Client: The target is transcription elongation factor GreA from Campylobacterota: MATEPMTNYGYEKLCAELKNLKEVERPRIVVEIDIARSHGDLKENAEYHAAREKQAFIEARINELGLMLANAQVIDPASLPHNKVSFGSSVKILNLDTDKEFVYTLVGSMESNPSKGLISVSSPIAKALMGKSEGDEVSITLPNGENEFEILEVFYKDIVFEG

The starting nanobody, numbered sequentially along its chain, is: QVQLQESGGGLVQAGGSLRLSCAASGSISRINYMGWYRQAPGKEREFVATIFPKGSTIYADSVKGRFTISRDNAKNTVYLQMNSLKPEDTAVYYCAVDVKPRDSSGGGEDYWGQGTQVTVSS

Folding the sequences together gives this model.
């Protein structure tokens, strides 16, 4: 139904997690459950229930990742125009209420990393910025109240996800 | 459309080695991970190994330490070096690739080769 925008980085990361869960972790937990059943009463009960909980987590995560990948929209952000804020844009903004500047880069929800300035396109800040141009002003409701921002610069540079 | 051509199977004695190859052709620009599965007579298909474009790998526990997967991204070819072969490694080995989705039309597609026979005699 709704698409999940992401870069090649996000797609490959989700695929690797799903592949590991399906091909390694899921078969392994079946073996762990069988082993737990063969142990003594007290230890067997605790190990068995822990293994069953881990199995449920694995199955739920597999299902979640499968849905995300089924709806994946893989975008090369370098191929988009960045004269207006779009997926993968870097945006320099000024908080007009505090005079502080920030640089955010808009990425897929699975690719966000606040410490590196990578924010999800589904976040309130990113939604307010999307489609805007340099010089535009936006109001964003933050925990401390409504703040006014000015877009100082919209640009693109290669996104560094790790490091 | 992606077409896969496996090669390198054959008959080998226990303890021996074989190297499988699988070349992908057709619409290859969006190939993501490549890998190997195997199916012995009367058994379900089982995972062997996967390699991602950046070189990270995943192996089934039954082959870890004996098999090595590698890929040549320029040739869109994946290899499986099988060492210390055992009779239980006897199977048809299938190449598989994942193709990334182009847009919001849905998830990726997997493509499979026709398989190559590996027989390990005792």
């Amino acid at each position: 139904m709704a698409t999940e925008p992401m870069t090649n980085y996000g797609y490959e990361k989700l695929c690797a997690e799903l592949k590991n869960l399906k091909e390694v972790e899921r078969p392994r937990i079946v073996v762990e459950i069988d082993i737990a059943r063969s142990h003594g009463d007290l230890k067997e009960n605790a190990e068995y229930h822990a293994a069953r909980e881990k199995q449920a987590f694995i199955e739920a995560r597999i299902n979640e990742l499968g849905l995300m990948l089924a709806n994946a929209q893989v975008i090369d952000p370098a191929s988009l125009p960045h004269n207006k804020v779009s997926f993968g844009s870097s945006v320099k903004i000024l908080n007009l209420d505090t005079d502080k500047e920030f640089v955010y880069t808009l990425v897929g929800s699975m690719e966000s990393n606040p410490s590196k300035g990578l924010i999800s396109v589904s976040s309130p800040i990113a939604k307010a910025l999307m489609g805007k141009s340099e010089g535009d002003e936006v109001s964003i409701t933050l925990p401390n109240g409504e703040n006014e921002f000015e877009i100082l610069e919209v640009f693109y540079k290669d996104i560094v996800f790790e490091g | 459309q992606v077409q896969l051509q496996e090669s390198g199977g054959g008959l080998v004695q226990a303890g021996g080695s074989l190297r499988l190859s699988c070349a992908a052709s057709g619409s290859i620009s969006r190939i993501n991970y490549m890998g190997w599965y195997r199916q012995a007579p009367g058994k379900e298909r089982e995972f062997v190994a996967t390699i991602f474009p950046k070189g990270s790998t995943i192996y089934a526990d039954s082959v870890k330490g004996r098999f090595t997967i590698s890929r040549d991204n320029a040739k869109n070819t994946v290899y499986l070096q099988m060492n210390s072969l055992k009779p239980e490694d006897t199977a048809v080995y299938y190449c598989a690739v994942d193709v990334k989705p182009r847009d919001s039309s849905g998830g990726g597609e997997d493509y499979w080769g026709q398989g190559t026979q590996v027989t390990v005699s005792s």

Consultant: Every structure, and every verdict on whether a swap raises, lowers or preserves binding, comes from computation rather than measurement.

Client: The first variant combines N32I and Y33K in CDR1 with P53W in CDR2. What happens?

Consultant: The binder's N32 rests against target Y11, its Y33 against target C15 and K19, and its P53 grazes target E12. The variant ranks far lower, with no reliable docking, so the starting design remains the current lead. Lysine may be repelled by target K19, but the swaps cannot be judged separately.

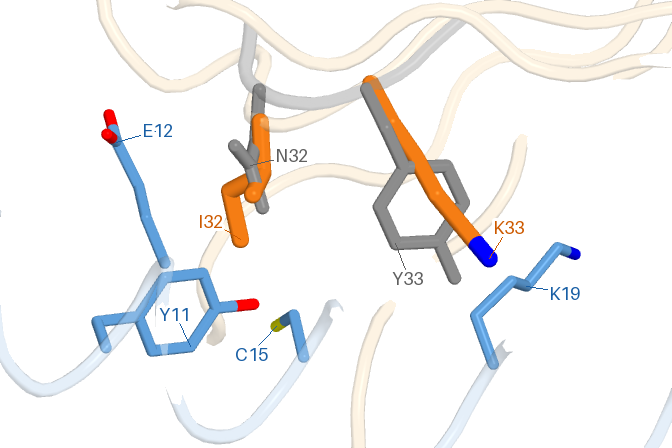
Y33K and N32I are overlaid on the earlier pose near target Y11, E12, C15 and K19, with old side chains gray, new ones orange and target residues blue. Here and below, any dashes link polar atoms that lie close in one sampled model; only those that persist from model to model count as bonds in the text.

Client: What about N32F alone?

Consultant: Replacing that asparagine beside target Y11 is predicted to be helpful, and this becomes the current lead. F32 reaches target Y11, E12 and C15, probably because a broad ring covers more of the helix. Binder F52 adds contact with target E12, and binder K54 with target N8 and Y9. Meanwhile, binder Y33 leaves target C15, and binder D98 and K100 lose their hydrogen bonds to target Y11 and N8.

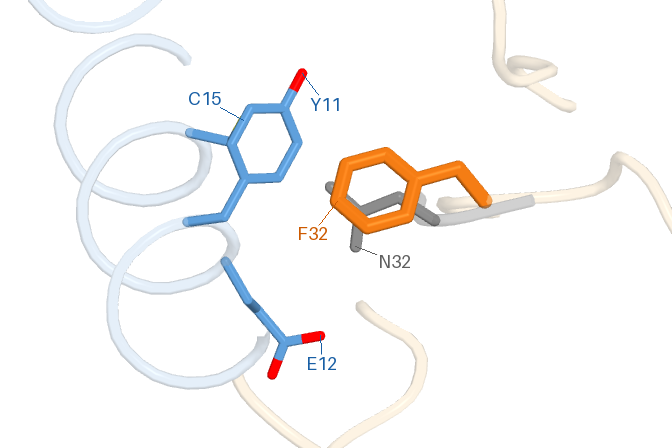
N32F is shown with target Y11, E12 and C15.

Client: With F32 carried forward, how do T50R, I58D and Y59L fare in CDR2?

Consultant: T50 lies against target K19, I58 against target A16, K19 and N20, and Y59 skims target V24. The modelled interaction gets much weaker, and no dependable pose emerges. Burying new charges where uncharged side chains sit could be the cost.

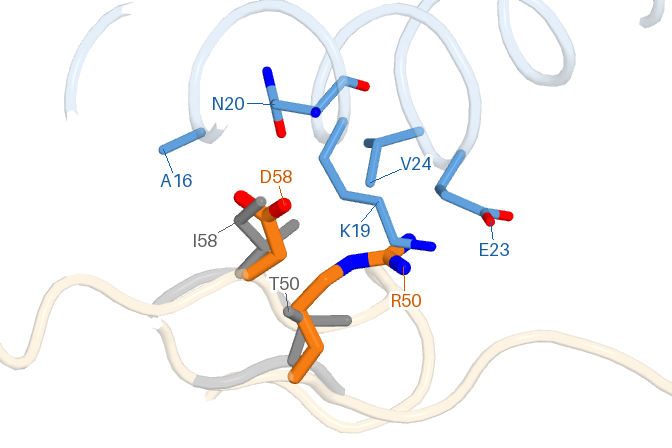
I58D and T50R are overlaid on the earlier pose near target A16, K19, N20 and E23.

Client: And S56R, also in CDR2?

Consultant: S56 touches target E12. The swap is predicted to be very damaging, leaving the binder's placement uncertain. Arginine near glutamate sounds attractive, and the contacts do not explain the result.

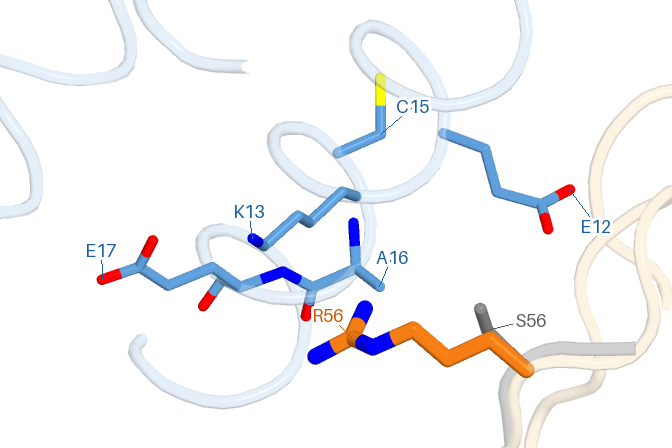
S56R is overlaid on the earlier pose near target E12, K13 and A16.

Client: Suppose we combine F32R, F52Q and Y59M.

Consultant: F32 covers target Y11, E12 and C15, F52 covers target E12, C15 and A16, and Y59 brushes target V24. Together the swaps are predicted to weaken binding sharply. No trustworthy pose remains, plausibly because polar side chains replace both rings on the helix.

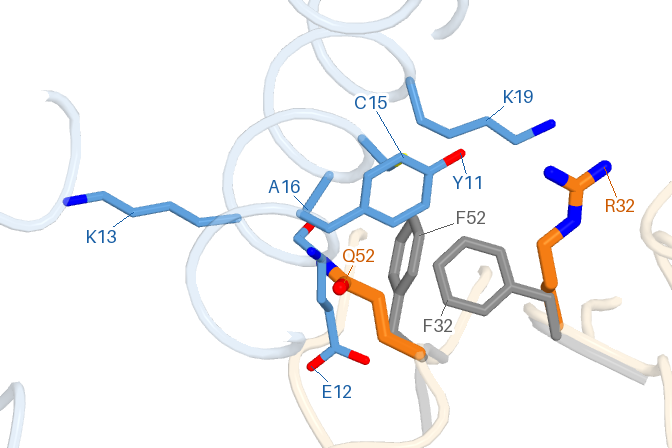
F52Q and F32R are overlaid on the earlier pose near target Y11, E12, C15 and A16.

Client: What does F32L do?

Consultant: It replaces the ring against target Y11, E12 and C15 with another hydrophobic group, and ranks far lower. The binder shifts, L32 meets target L67, and binder F52 loses target E12 and C15. Hydrophobicity alone seems insufficient to hold this pose; the ring's shape probably matters.

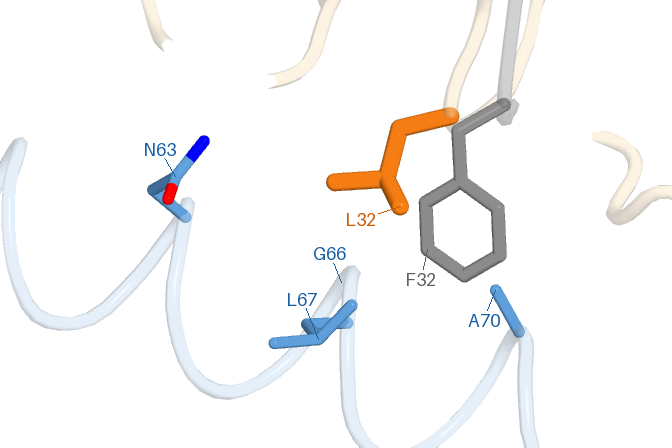
F32L is shown near target G66, L67 and A70, with the old binder overlaid on the new pose.

Client: How about S56K?

Consultant: Exchanging the serine next to target E12 for lysine is predicted to be harmless, with no real gain, so the current lead stands. K56 touches target A16. Binder K100 regains its hydrogen bond to target N8, while binder K54 loses target N8, Y9 and its backbone hydrogen bond to E12. These changes may cancel, and positive charge alone cannot explain the arginine result.

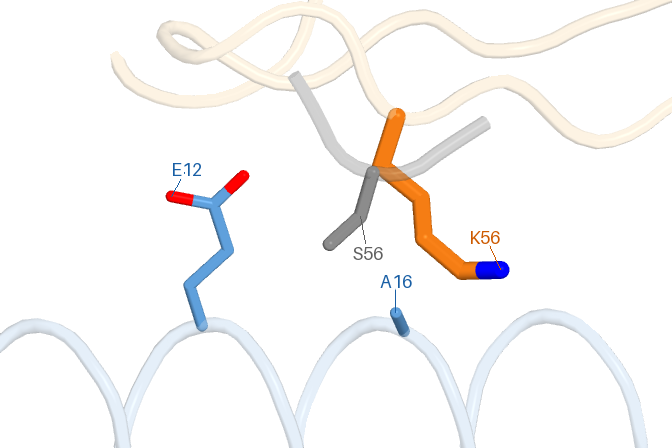
S56K is shown with target E12 and A16.

Client: What if F32L comes with G55N in CDR2 and K100Y in CDR3?

Consultant: F32 sits on target Y11, E12 and C15, G55 grazes target E12, and K100 leans on target Y11. The variant ranks about level with the current lead, which stays. Its pose is different, though: L32 meets target L69 and A70, Y100 meets target G66, L67 and A70, and N55 has no lasting contact. This other patch may compensate, so the tie does not show that leucine suits the original site.

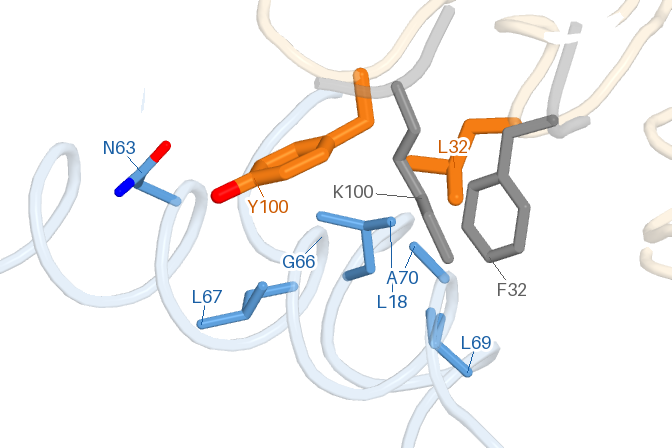
F32L and K100Y are shown near target G66, L67, L69 and A70, with the old binder overlaid on the new pose.

Client: Next, F52W, G55L and K100R?

Consultant: F52 contacts target E12, C15 and A16, G55 is just within reach of target E12, and K100 contacts target Y11. The set is predicted to be very harmful, with no convincing docking. Every replacement is larger, so crowding is one possibility.

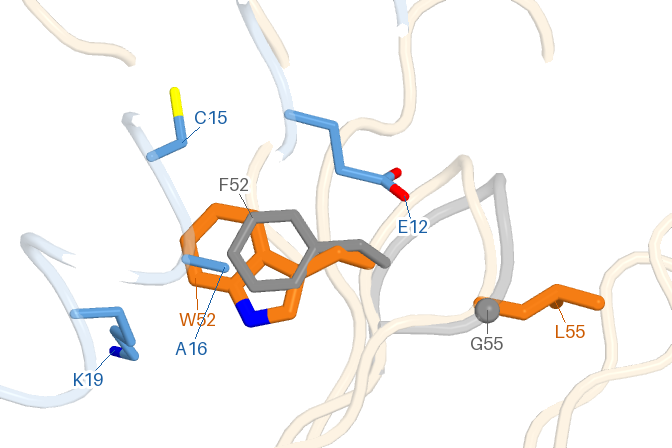
F52W and G55L are overlaid on the earlier pose near target E12, C15, A16 and K19.

Client: And F32D with S56R and Y59S?

Consultant: These replace the ring on target Y11, E12 and C15, the serine by target E12, and the tyrosine skimming target V24. The modelled interaction gets far weaker, without a credible pose. S56R does that alone, so little can be inferred about its companions.

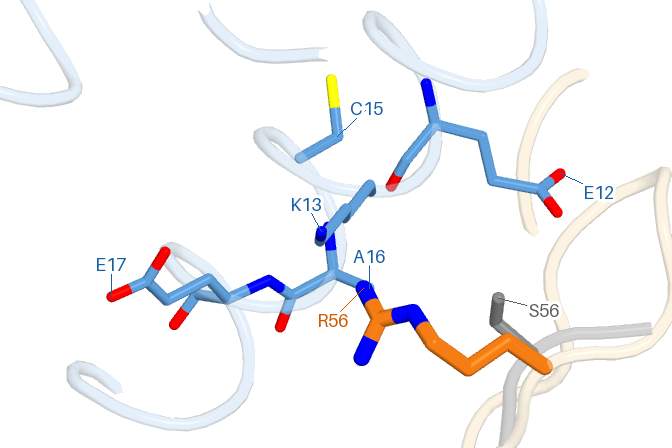
S56R is overlaid on the earlier pose near target E12, C15 and A16.

Client: What comes of P53S, K54L and K100L?

Consultant: P53 brushes target E12. K54, in CDR2, touches target N8, Y9 and E12, and its backbone hydrogen-bonds to that glutamate. K100 rests on target Y11. This variant ranks much lower. The pose shifts, S53 only grazes target A70, and neither leucine keeps a stable contact. Losing proline's rigidity or a polar residue at 54 may unsettle CDR2.

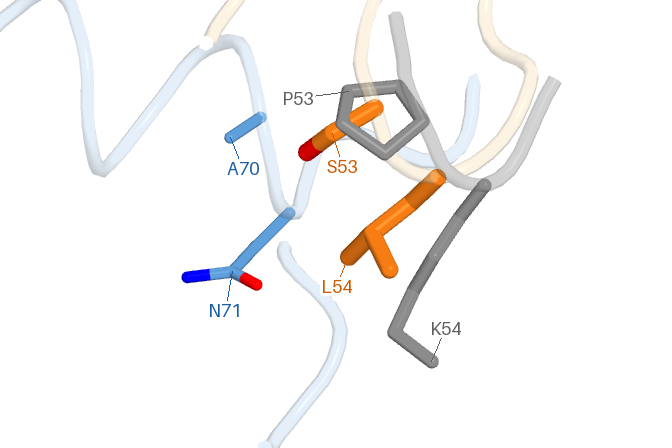
K54L and P53S are shown near target A70 and N71, with the old binder overlaid on the new pose.

Client: How does F52K do by itself?

Consultant: The phenylalanine spans target E12, C15 and A16, and the swap is predicted to weaken binding greatly. The binder has no reliable placement. Cysteine and alanine offer a nonpolar surface that likely suits a ring better than a flexible, charged chain.

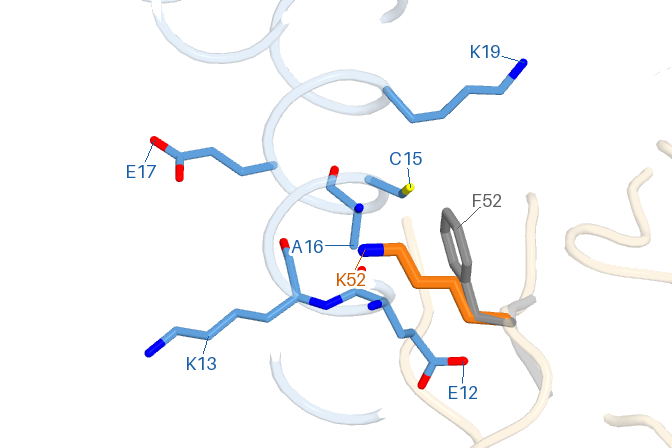
F52K is overlaid on the earlier pose near target E12, C15, A16 and K19.

Client: What about S56Y?

Consultant: Tyrosine in place of the serine beside target E12 is predicted to be tolerated, ranking about the same, and the current lead is kept. Y56 lies against target A16, while binder K54 loses target N8 and Y9. As with lysine, one contact seems to be traded for others, and size alone cannot explain the arginine result either.

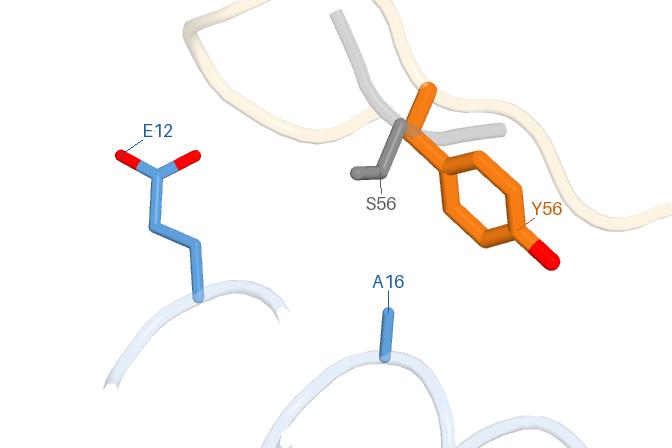
S56Y is shown with target E12 and A16.

Client: Consider T50E, K54N and I58W.

Consultant: T50 touches target K19, K54 touches target N8, Y9 and E12, and I58 touches target A16, K19 and N20. The combination is predicted to be highly damaging, and its pose is unresolved. Glutamate could in principle pair with target K19, but it or the tryptophan may not fit.

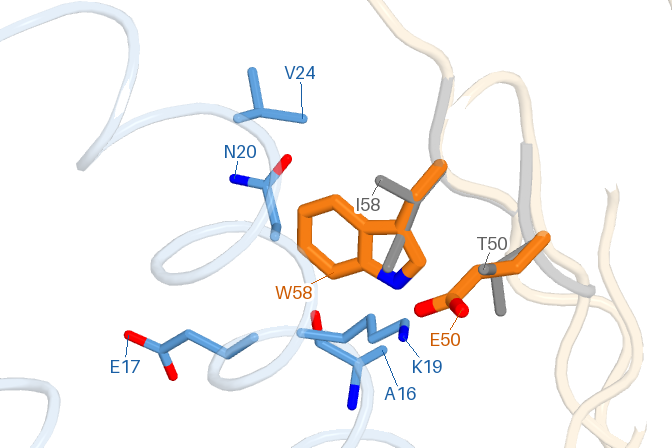
I58W and T50E are overlaid on the earlier pose near target A16, K19 and N20.

Client: How do F52Y, S56A and I58L compare?

Consultant: F52 lies on target E12, C15 and A16, S56 by target E12, and I58 on target A16, K19 and N20. Though chemically conservative, the variant ranks far lower and has no dependable docking. CDR2 may need a precise fit, but no single swap can be blamed.

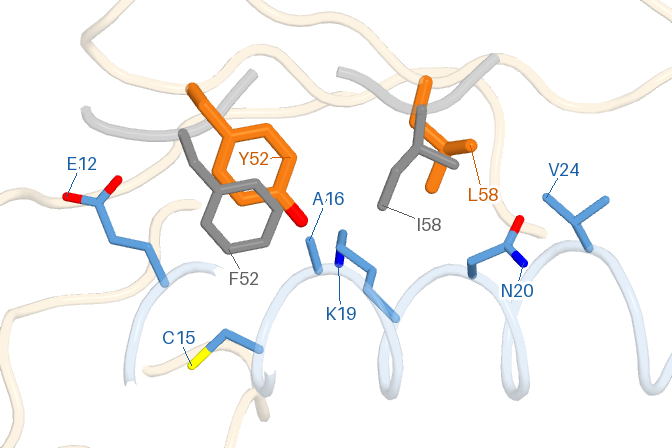
I58L and F52Y are shown with target E12, C15, A16, K19 and N20.

Client: And T50S?

Consultant: T50 rests against target K19. Removing its methyl group is predicted to be very harmful. S50 hardly reaches that lysine, the pose shifts, and binder K100 loses target Y11. The methyl probably supports the lysine's hydrocarbon stem or steadies the binder's own surface.

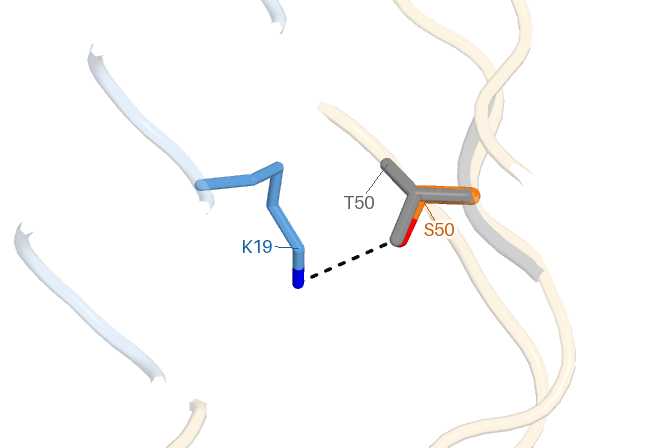
T50S is shown with target K19, with the old binder overlaid on the new pose.

Client: What happens with F32A, F52K and K54R?

Consultant: F32 and F52 together cover target Y11, E12, C15 and A16, while K54 meets target N8, Y9 and E12. The modelled interaction gets much weaker, with no trustworthy pose. F52K alone could account for that, leaving the other swaps' effects unknown.

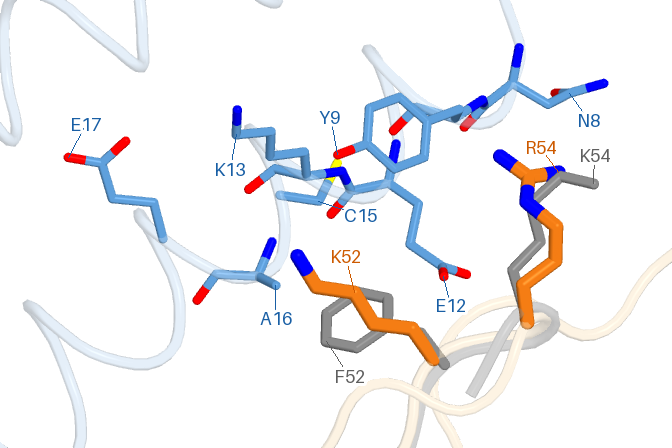
K54R and F52K are overlaid on the earlier pose near target N8, Y9, E12, C15 and A16.

Client: And K54S, with D98N and K100L in CDR3?

Consultant: K54 touches target N8, Y9 and E12, D98 has no persistent contact, and K100 leans on target Y11. The set is predicted to be advantageous and becomes the current lead. S54 keeps the backbone hydrogen bond to target E12 and adds one through its side chain. N98 hydrogen-bonds to target Y11, and L100 nestles against target Y11 and V74. Binder E109 loses both a salt bridge to target K19 and an unfavorable approach to target E23.

Well-matched hydrogen bonding and a nonpolar contact may explain the gain, but no swap can take the credit alone. K100L also appears in a much lower-ranking variant, so its context likely matters.

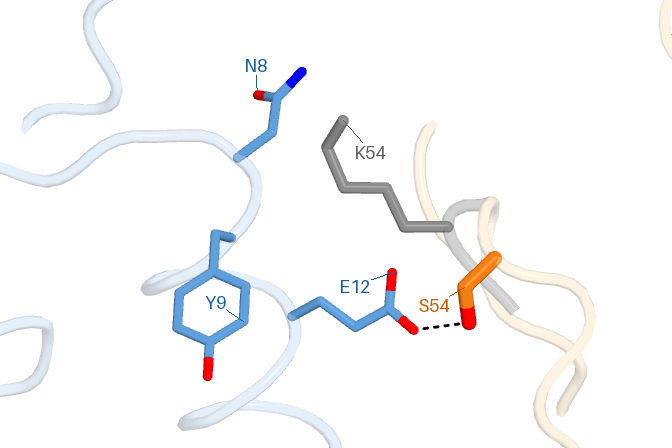
K54S is shown with target N8, Y9 and E12.

Client: Which design is best overall?

Consultant: That one, carrying N32F, K54S, D98N and K100L. It ranks far higher than the start, and its interface is predicted with confidence. Its sequence is: QVQLQESGGGLVQAGGSLRLSCAASGSISRIFYMGWYRQAPGKEREFVATIFPSGSTIYADSVKGRFTISRDNAKNTVYLQMNSLKPEDTAVYYCAVNVLPRDSSGGGEDYWGQGTQVTVSS

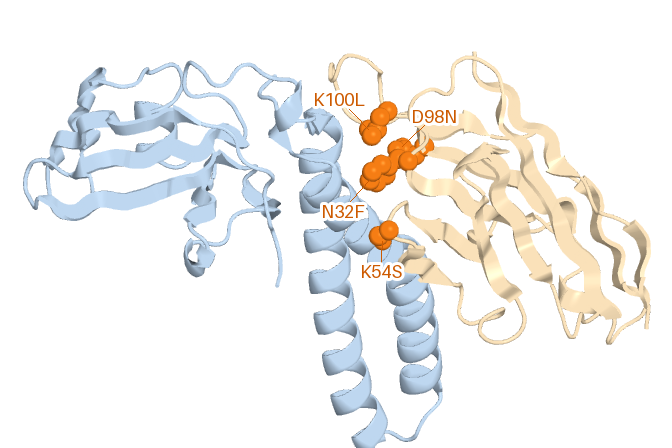
The final complex shows the target in pale blue, the binder in pale orange, and side chains differing from the start as orange spheres.

Client: What does this target want from a binder?

Consultant: The predictions favor close coverage of the target helix running from N8 to R28. Single swaps give the clearest support: phenylalanine at binder 32 by target Y11 and E12, phenylalanine at 52 over target C15 and A16, and threonine at 50 against target K19. As a group, the predictions also favor a small hydrogen-bonding residue at binder 54 for target E12, an amide at 98 for target Y11, and leucine at 100 by target Y11 and V74.

The final model adds support that single swaps have not tested. Binder Y33 and I58 flank target K19, Y37 hydrogen-bonds to target K19 and E23, F47 contacts target E23, and D61 pairs with target R28. Binder S104, G106 and G107 hydrogen-bond along the target strand from A72 to V74.

The predictions argue against replacing either phenylalanine, trimming T50, or putting arginine at binder 56, where lysine and tyrosine are tolerated without gain. They also suggest caution over changing several CDR2 contacts at once, even conservatively.